Client: My starting design is a nanobody against an actinomycete enzyme of the catechol 2,3-dioxygenase-like lactoylglutathione lyase family. How does it sit?

Target: MQVTGITANLSVPDIGAARDFYVDYLGLSVEAFNMGWVARYQSPDGQAVVQLVTRDATAPQDSVISIHVGDDIDEAYEEAKKRGFEIVHPLTTEAWGLRRFFVRAPDGNLINVTSHKDA

Starting nanobody: QVQLAESGGGLVQAGGSLRLSCAASGRDFIIAHMGWFRQAPGKERDFVAGISLEFGRTYYADSVKGRFTITRDNYKNTLYLQMDSLKPEDTAVYYCKGAYYDLRTPLYGDVWGQGTLVTVSS

Predicted starting complex, target first:
């Protein structure tokens, strides 16, 4: 398995208010998308990525990070099962093409493992 | 080139209902999130409701909670907004927005639909 990227999903009370820190101070100035409840900010060279996500008290669980893997996501999923890690959401090809599974690390953190071809 | 097409707007009496649709089309993209926004005359475009496919959740502006319901038909790649108990204050142009990953470039982006007018008369 080769991890090709990591995206931090950071809970914030308000995305607009958070821009002073993440965009202006940290320089994550490329807004790849903003849906109001989630926005993706990147460094100008594309190498640093965060997503700011508003909190929803009724939501079941959030992943703290998304791990991007290439074509080996099926092998990653089988290895996670072989090692006995808790699979919270089984490997699924979503209706529109994203392949993912959610695994809980032994420390309790929820990890979203995703696959689509990276740049 | 992801394109979004809204439909279902119109004139309705206060207390009535409408169902808006947003169809996503194009090639070689993955939708990560979809949502509805609205813009009343002379005002900024405000968030109404959203679905995160990445996180598996729905989100609502406080002003519409309990009255509006967002759903998605994964087979048709279509987003819906059921609007019940409509008020004159809901009068606006409603826009669909999508966040997507373009498999060809490959880059993330977002795209707006052209909007559909909802008029709620008293």
């Amino acid at each position: 398995m080769q991890v090709t990227g990591i995206t931090a999903n950071l809970s914030v009370p308000d995305i607009g208010a958070a821009r002073d820190f993440y965009v202006d101070y940290l320089g994550l100035s490329v807004e790849a998308f903003n849906m109001g409840w989630v926005a993706r900010y990147q460094s100008p060279d594309g190498q640093a990525v965060v997503q700011l996500v508003t909190r929803d008290a009724t939501a079941p669980q959030d992943s703290v990070i998304s791990i991007h893997v290439g074509d080996d996501i099926d092998e990653a999923y089988e290895e996670a099962k072989k090692r006995g890690f808790e699979i919270v959401h089984p490997l699924t090809t979503e209706a529109w093409g994203l392949r993912r599974f959610f695994v809980r690390a032994p420390d309790g953190n929820l990890i979203n493992v995703t696959s689509h071809k990276d740049a | 080139q992801v394109q979004l097409a809204e439909s279902g707007g119109g004139l309705v009496q206060a207390g009535g209902s409408l169902r808006l649709s947003c169809a996503a089309s194009g090639r070689d993209f993955i939708i990560a999130h979809m949502g509805w926004f609205r813009q009343a005359p002379g005002k900024e475009r405000d968030f109404v409701a959203g679905i995160s496919l990445e996180f598996g959740r729905t989100y609502y502006a406080d002003s519409v909670k309990g009255r509006f319901t967002i759903t998605r038909d994964n087979y048709k790649n279509t987003l819906y907004l059921q609007m019940d108990s409509l008020k004159p204050e809901d009068t606006a142009v409603y826009y669909c927005k999508g966040a997507y990953y373009d498999l060809r470039t490959p880059l993330y982006g977002d795209v707006w639909g052209q909007g559909t007018l909802v008029t709620v008369s008293s």

Consultant: All structures and binding outcomes here are computed estimates, not measurements. Numbering is sequential along each chain, with no antibody scheme.

The binder's His33, Phe47, Tyr59 and Ala99 gather around a hydrophobic patch formed by the target's Phe33, Met35, Trp37 and Val38. The binder's Ile30 and Leu53 meet a second patch around the target's Trp96 and His116. Its Lys97 and Asp110 hydrogen-bond to the backbone of target Asn34. The best design at any point is the parent for the next.

Client: Would p.Arg57Thr/p.Asp110Glu be preferred over the starting design?

Consultant: Yes, it is predicted to bind better and becomes the parent. In CDR2, Thr57 gives up arginine's salt bridge to target Asp62 and contact with Ala59. In CDR3, Glu110 keeps aspartate's contacts with target Phe33 and Asn34. Elsewhere, new interactions appear, including a salt bridge from binder Arg72 to target Glu94. These may help, but neither mutation can be credited alone.

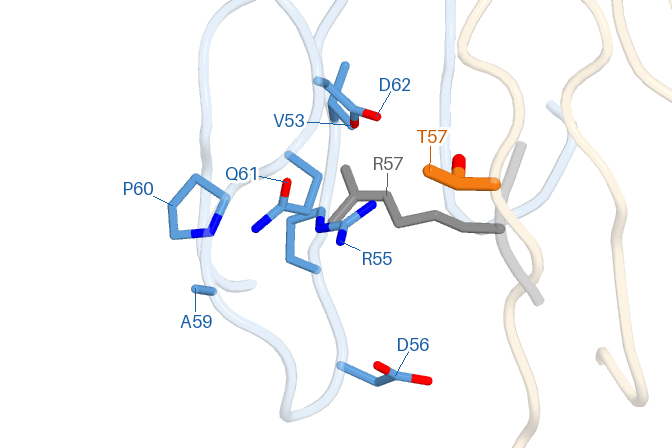
Binder p.Arg57Thr near target Ala59, Gln61 and Asp62, with the old side chain gray, the new one orange and target residues blue. These views use one predicted model apiece and draw its polar contacts as dashes; the text counts only contacts that most of the models share.

Client: Suppose p.Ile30Thr/p.His33Trp were introduced. What would happen?

Consultant: Predicted binding weakens sharply, and no reliable pose emerges. In the parent's CDR1, Ile30 lies against target Gly97, Leu98 and His116, while His33 nestles in the Phe33 patch. Threonine offers less hydrophobic surface and tryptophan may be too bulky, so either could be responsible.

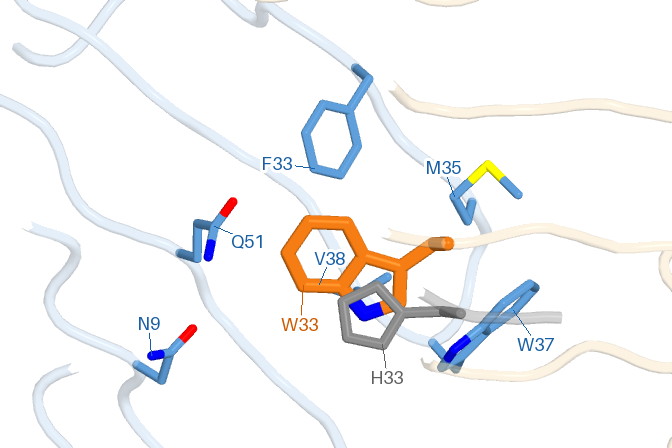
Binder p.His33Trp beside target Phe33, Met35, Trp37 and Val38.

Client: Does p.Ala99Gly/p.Gly109Lys undermine what the parent does well?

Consultant: Yes, severely: the prediction no longer settles on a binding mode. Both positions are in CDR3. Glycine removes the methyl group that Ala99 rests against target Phe33 and Met35. Lysine may crowd a spot where Gly109 just grazes target Ala32 and Phe33.

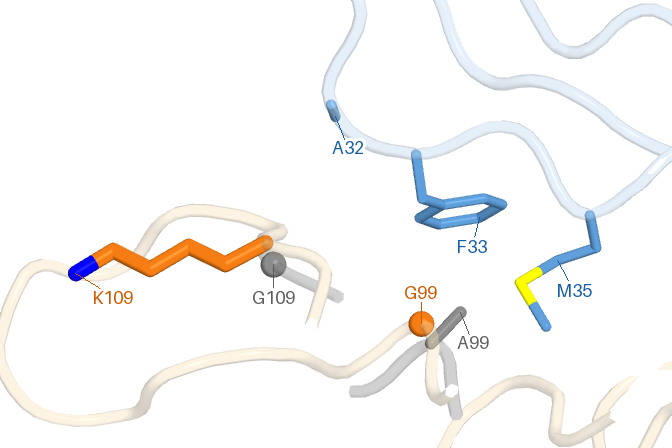
Binder p.Ala99Gly/p.Gly109Lys by target Ala32, Phe33 and Met35.

Client: Were the binder to carry p.Ala32Tyr, how would it fare?

Consultant: Likely better than the parent, so it is carried forward. Ala32 in CDR1 makes no consistent contact, whereas tyrosine reaches target Leu98 and hydrogen-bonds to His116. A long aromatic side chain with a polar tip seems to suit these mixed neighbors.

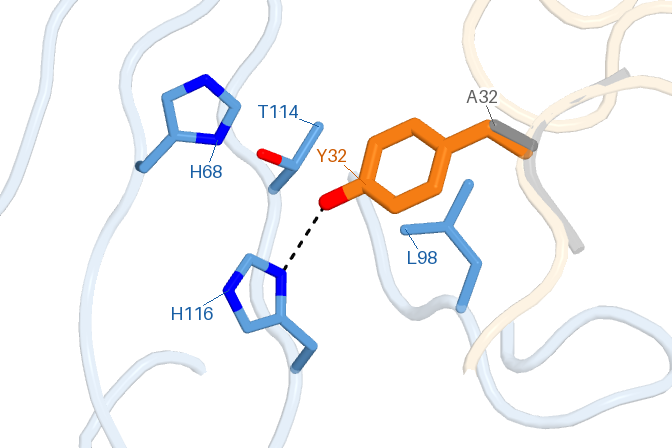
Binder p.Ala32Tyr with target Leu98 and His116.

Client: Rank p.Thr57Arg against the parent. Which binds more strongly?

Consultant: The variant is predicted to be stronger and takes over as parent. Thr57 touches target Pro60; the restored arginine lies against Ala59, while binder Ile30 loses target Leu98. Arginine's reach and charge plausibly suit this loop, which carries Asp62. The earlier paired gain was therefore probably not owed to threonine.

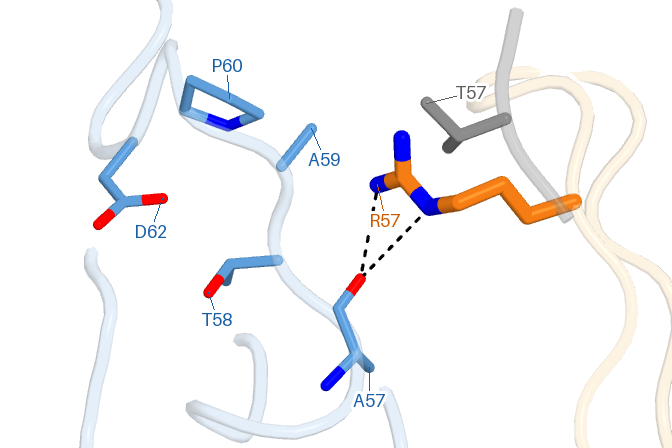
Binder p.Thr57Arg along target Ala59, Pro60 and Asp62.

Client: Is p.His33Phe/p.Tyr108Gln predicted to be the better binder?

Consultant: No, it is predicted to be much worse. Phenylalanine keeps histidine's neighbors, though it lacks the polar ring nitrogens. In CDR3, Gln108 retains target Arg40 but loses tyrosine's contact with Phe33. Binder Glu54 also trades its hydrogen bond to target Gln51 for one to Asn112. Lost aromatic contact may matter, but the mutations are not separated.

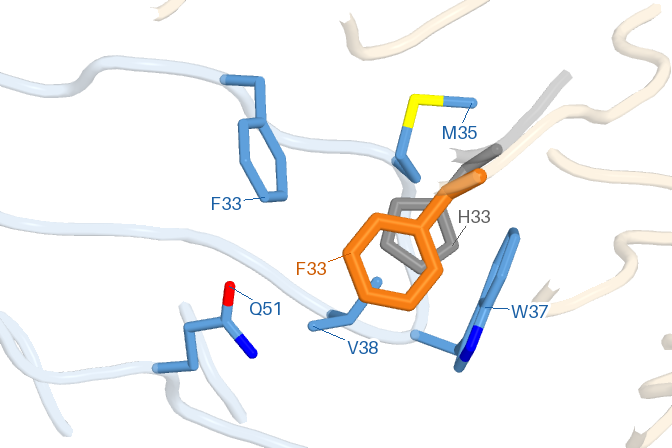
Binder p.His33Phe among target Phe33, Met35, Trp37 and Val38.

Client: Would p.His33Asp/p.Leu53Phe be preferred over the parent?

Consultant: No, the parent is expected to bind far better. Asp33 loses target Phe33 and brings a negative charge into hydrophobic surroundings, which is usually costly. In CDR2, phenylalanine meets target Trp96 as leucine does, but binder Tyr32 loses Trp96 and Leu98. Either mutation could contribute.

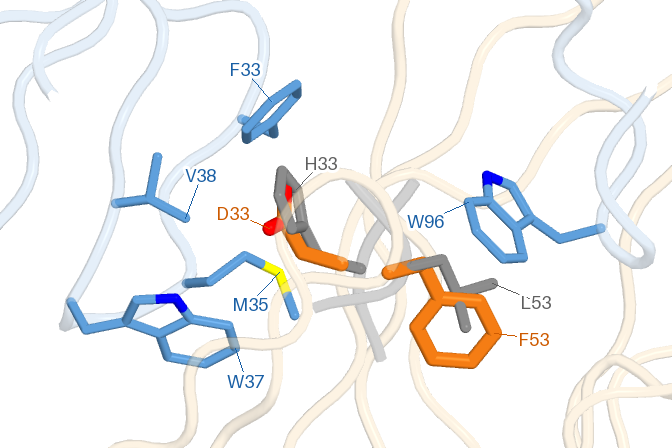
Binder p.His33Asp/p.Leu53Phe with target Phe33, Met35, Trp37, Val38 and Trp96.

Client: What would happen with p.Gly50Ser/p.Leu53Gly?

Consultant: Binding would probably weaken greatly, and the model cannot place the binder with confidence. Gly50 in CDR2 skims target Trp37, perhaps leaving little room for serine. Glycine at 53 removes the side chain that meets target Trp96 and may loosen the loop.

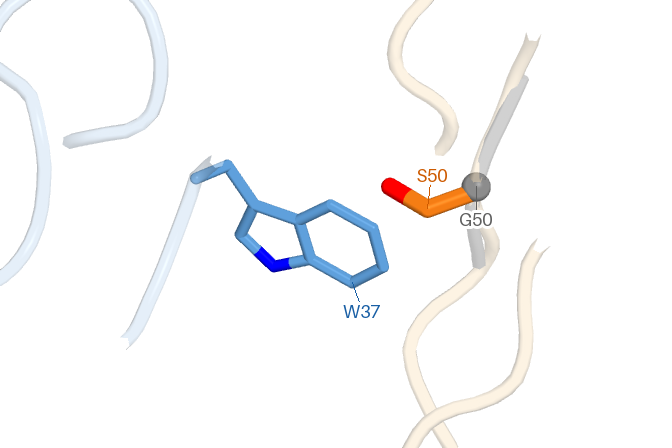
Binder p.Gly50Ser near target Trp37, with the variant laid onto the parent's pose.

Client: Does p.Pro106Arg/p.Glu110Asp undermine the parent?

Consultant: No, it is predicted to keep pace, and the parent stays. CDR3 position 106 has no lasting target contact with either residue. Asp110 keeps target Phe33 and the Asn34 backbone bond, so either acid seems workable. It also sheds glutamate's close approach to target Glu31, a like charge, without a net gain. Binder Ile30 and Tyr32 lose target Trp96 as Ile30 gains Gly97 and Leu98.

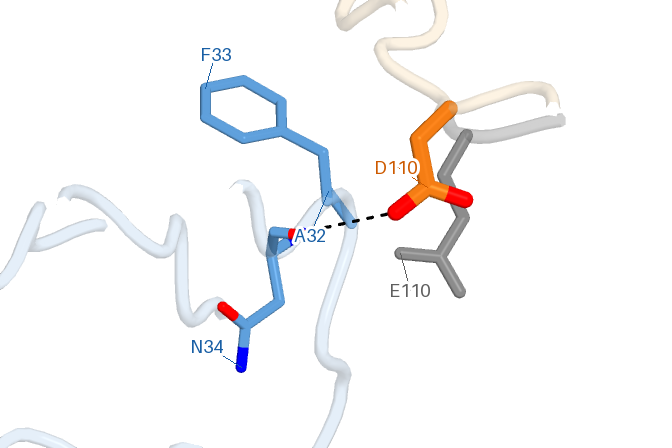
Binder p.Glu110Asp beside target Ala32, Phe33 and Asn34.

Client: How would the binder fare with p.Leu53Asn?

Consultant: Likely far worse than the parent, with no dependable pose. Asparagine is close to leucine in size but polar. Since this is a lone mutation, it suggests that hydrophobic contact with target Trp96 is important here, which also fits the design with glycine.

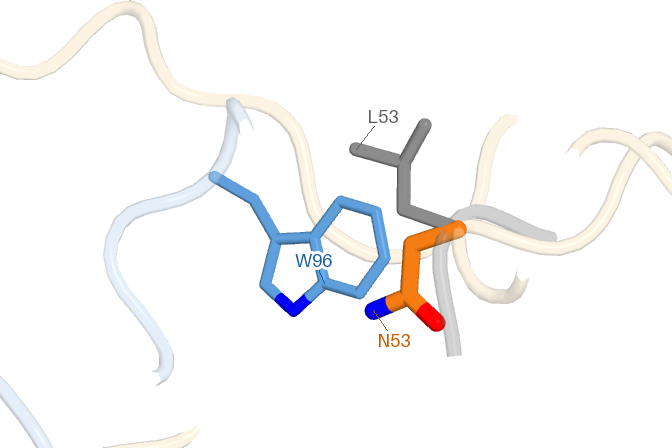
Binder p.Leu53Asn facing target Trp96.

Client: Which binds more strongly, p.Ile31Phe/p.Tyr32Trp or the parent?

Consultant: The parent, by a wide predicted margin. Trp32 still touches target Leu98 and His116, but lacks tyrosine's hydrogen bond to His116 and its contact with Trp96. Next door in CDR1, Phe31 loses isoleucine's faint touch on Trp96. The missing hydroxyl could matter, but so could position 31.

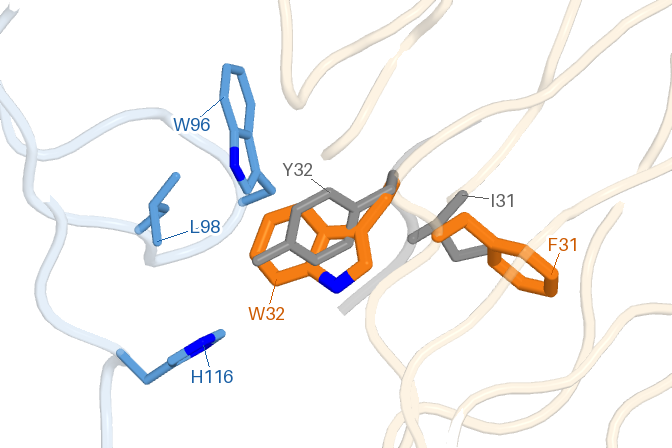
Binder p.Ile31Phe/p.Tyr32Trp near target Trp96, Leu98 and His116.

Client: Is p.Tyr32Ile/p.Ile51Thr predicted to be the better binder?

Consultant: No, it is predicted to be far worse. Ile32 touches target Phe33 instead of Trp96, Leu98 and His116, and its side chain cannot hydrogen-bond. Position 51 in CDR2 only brushes target Trp37 either way. Losing tyrosine is the visible cost, though threonine might also disturb the loop's support.

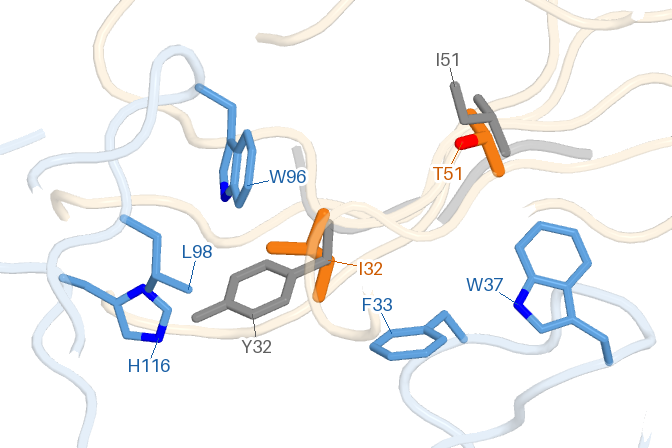
Binder p.Tyr32Ile/p.Ile51Thr with target Phe33, Trp37, Trp96, Leu98 and His116.

Client: Would p.Ile31Leu be preferred over the parent?

Consultant: No, the parent is predicted to bind much better. Leucine loses a marginal contact with target Trp96, while binder Ile30 loses target Ala119 and Tyr32 loses Trp96. Those last losses also occur in the design that keeps pace, so contacts explain this poorly. Isoleucine's branching near the backbone may help shape CDR1, something phenylalanine also lacks.

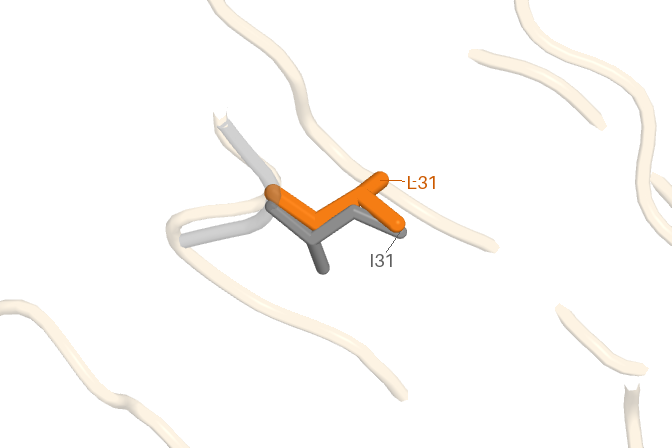
Binder p.Ile31Leu, with no target residue close enough to be drawn.

Client: Suppose p.Asp28Ser/p.Met34Gln were introduced. What then?

Consultant: Binding would likely improve, making this the new parent. Both positions are in CDR1. Residue 28 stays clear of steady contact, and residue 34 only grazes target Met35 and Trp37, before and after. The binder's framework Asn74 newly meets target Trp96. The effect may be indirect, and cannot be assigned to either mutation.

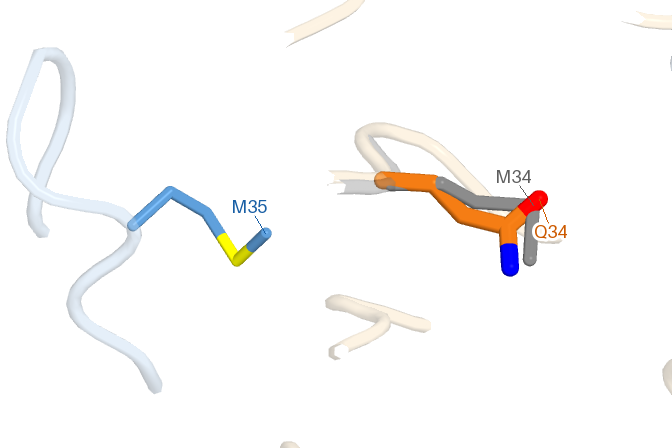
Binder p.Met34Gln near target Met35.

Client: Does p.Arg57Pro undermine what the parent does well?

Consultant: Yes, the predicted loss is large. In this parent, Arg57 hydrogen-bonds to the backbone of target Ala57 and forms a salt bridge with Asp62. Proline can do neither and merely skims Ala59. Binder Phe55 also loses target Val38. As with threonine, reach and charge are missing, and proline may additionally strain CDR2.

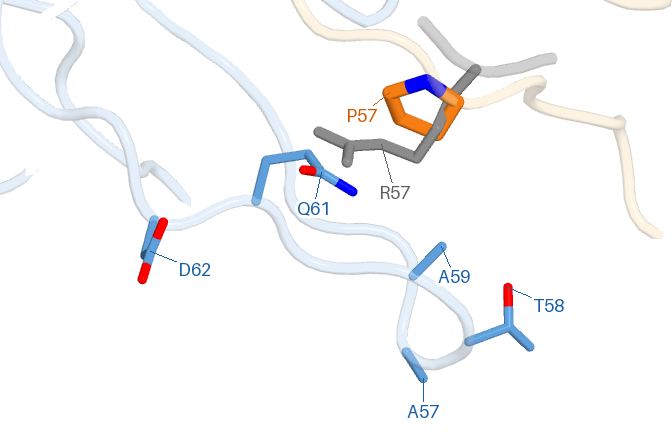
Binder p.Arg57Pro by target Ala57, Ala59 and Asp62.

Client: Were the binder to carry p.Ile30Tyr, how would it fare?

Consultant: Likely worse than the parent. Tyrosine gains hydrogen bonds to the backbone of target Gly97 and Lys117, touches Leu98 and keeps His116, but gives up isoleucine's contacts with Trp96 and Ala119. Binder Tyr32 also loses Trp96, and Leu103 loses Ala119. The new bonds apparently do not repay the disturbed packing.

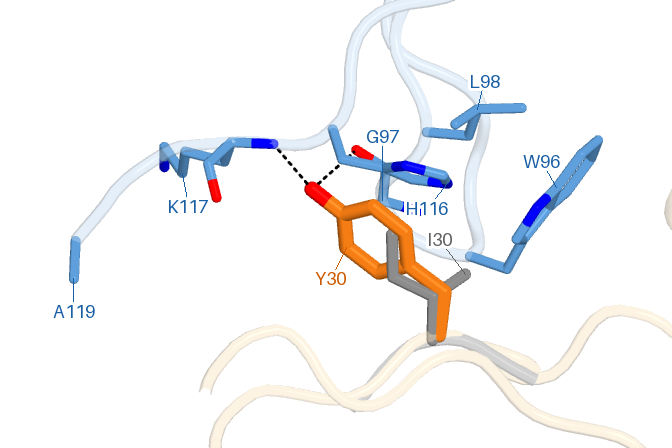
Binder p.Ile30Tyr among target Trp96, Gly97, Leu98, His116, Lys117 and Ala119.

Client: Which design is best overall?

Consultant: The one carrying p.Asp28Ser/p.Ala32Tyr/p.Met34Gln/p.Asp110Glu, with position 57 back to its original arginine. It is predicted to bind far better than the start, and its modelled interface is confident.

Final nanobody: QVQLAESGGGLVQAGGSLRLSCAASGRSFIIYHQGWFRQAPGKERDFVAGISLEFGRTYYADSVKGRFTITRDNYKNTLYLQMDSLKPEDTAVYYCKGAYYDLRTPLYGEVWGQGTLVTVSS

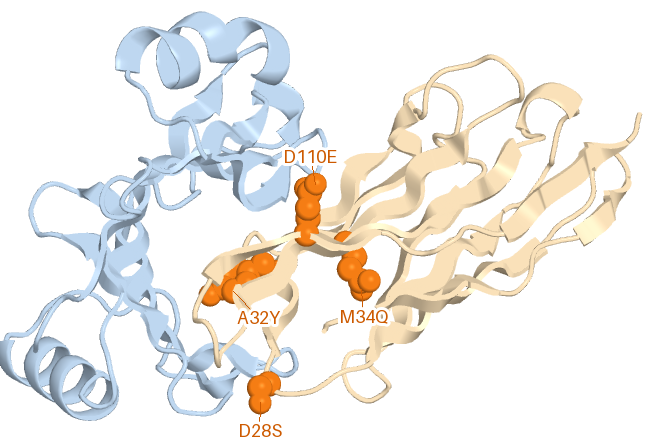
The final complex, with the target pale blue, the binder pale orange and side chains that differ from the start as orange spheres.

Client: So what does this target want from a binder?

Consultant: The predictions favor covering both hydrophobic patches, with polar bonds at their edges. Around target Trp96, Leu98 and His116, they favor compact hydrophobic side chains at binder positions 30 and 53, isoleucine and leucine respectively, and tyrosine at 32 for its ring and hydrogen bond. Arg57 suits the target loop bearing Asp62.

Around target Phe33, Met35 and Trp37, they favor keeping binder His33, small Ala99 and aromatic Tyr108, though that evidence comes from paired mutations. Either acid at 110 can bond to the target's Asn34 backbone. Binder Phe47, Glu54, Phe55, Tyr59 and Lys97 also carry the interface, but are never varied.

The predictions argue against polar asparagine at 53, proline at 57 and bulky tyrosine at 30. They also argue for leaving Ile31 alone: it scarcely meets the target, yet even leucine there comes at a large predicted cost.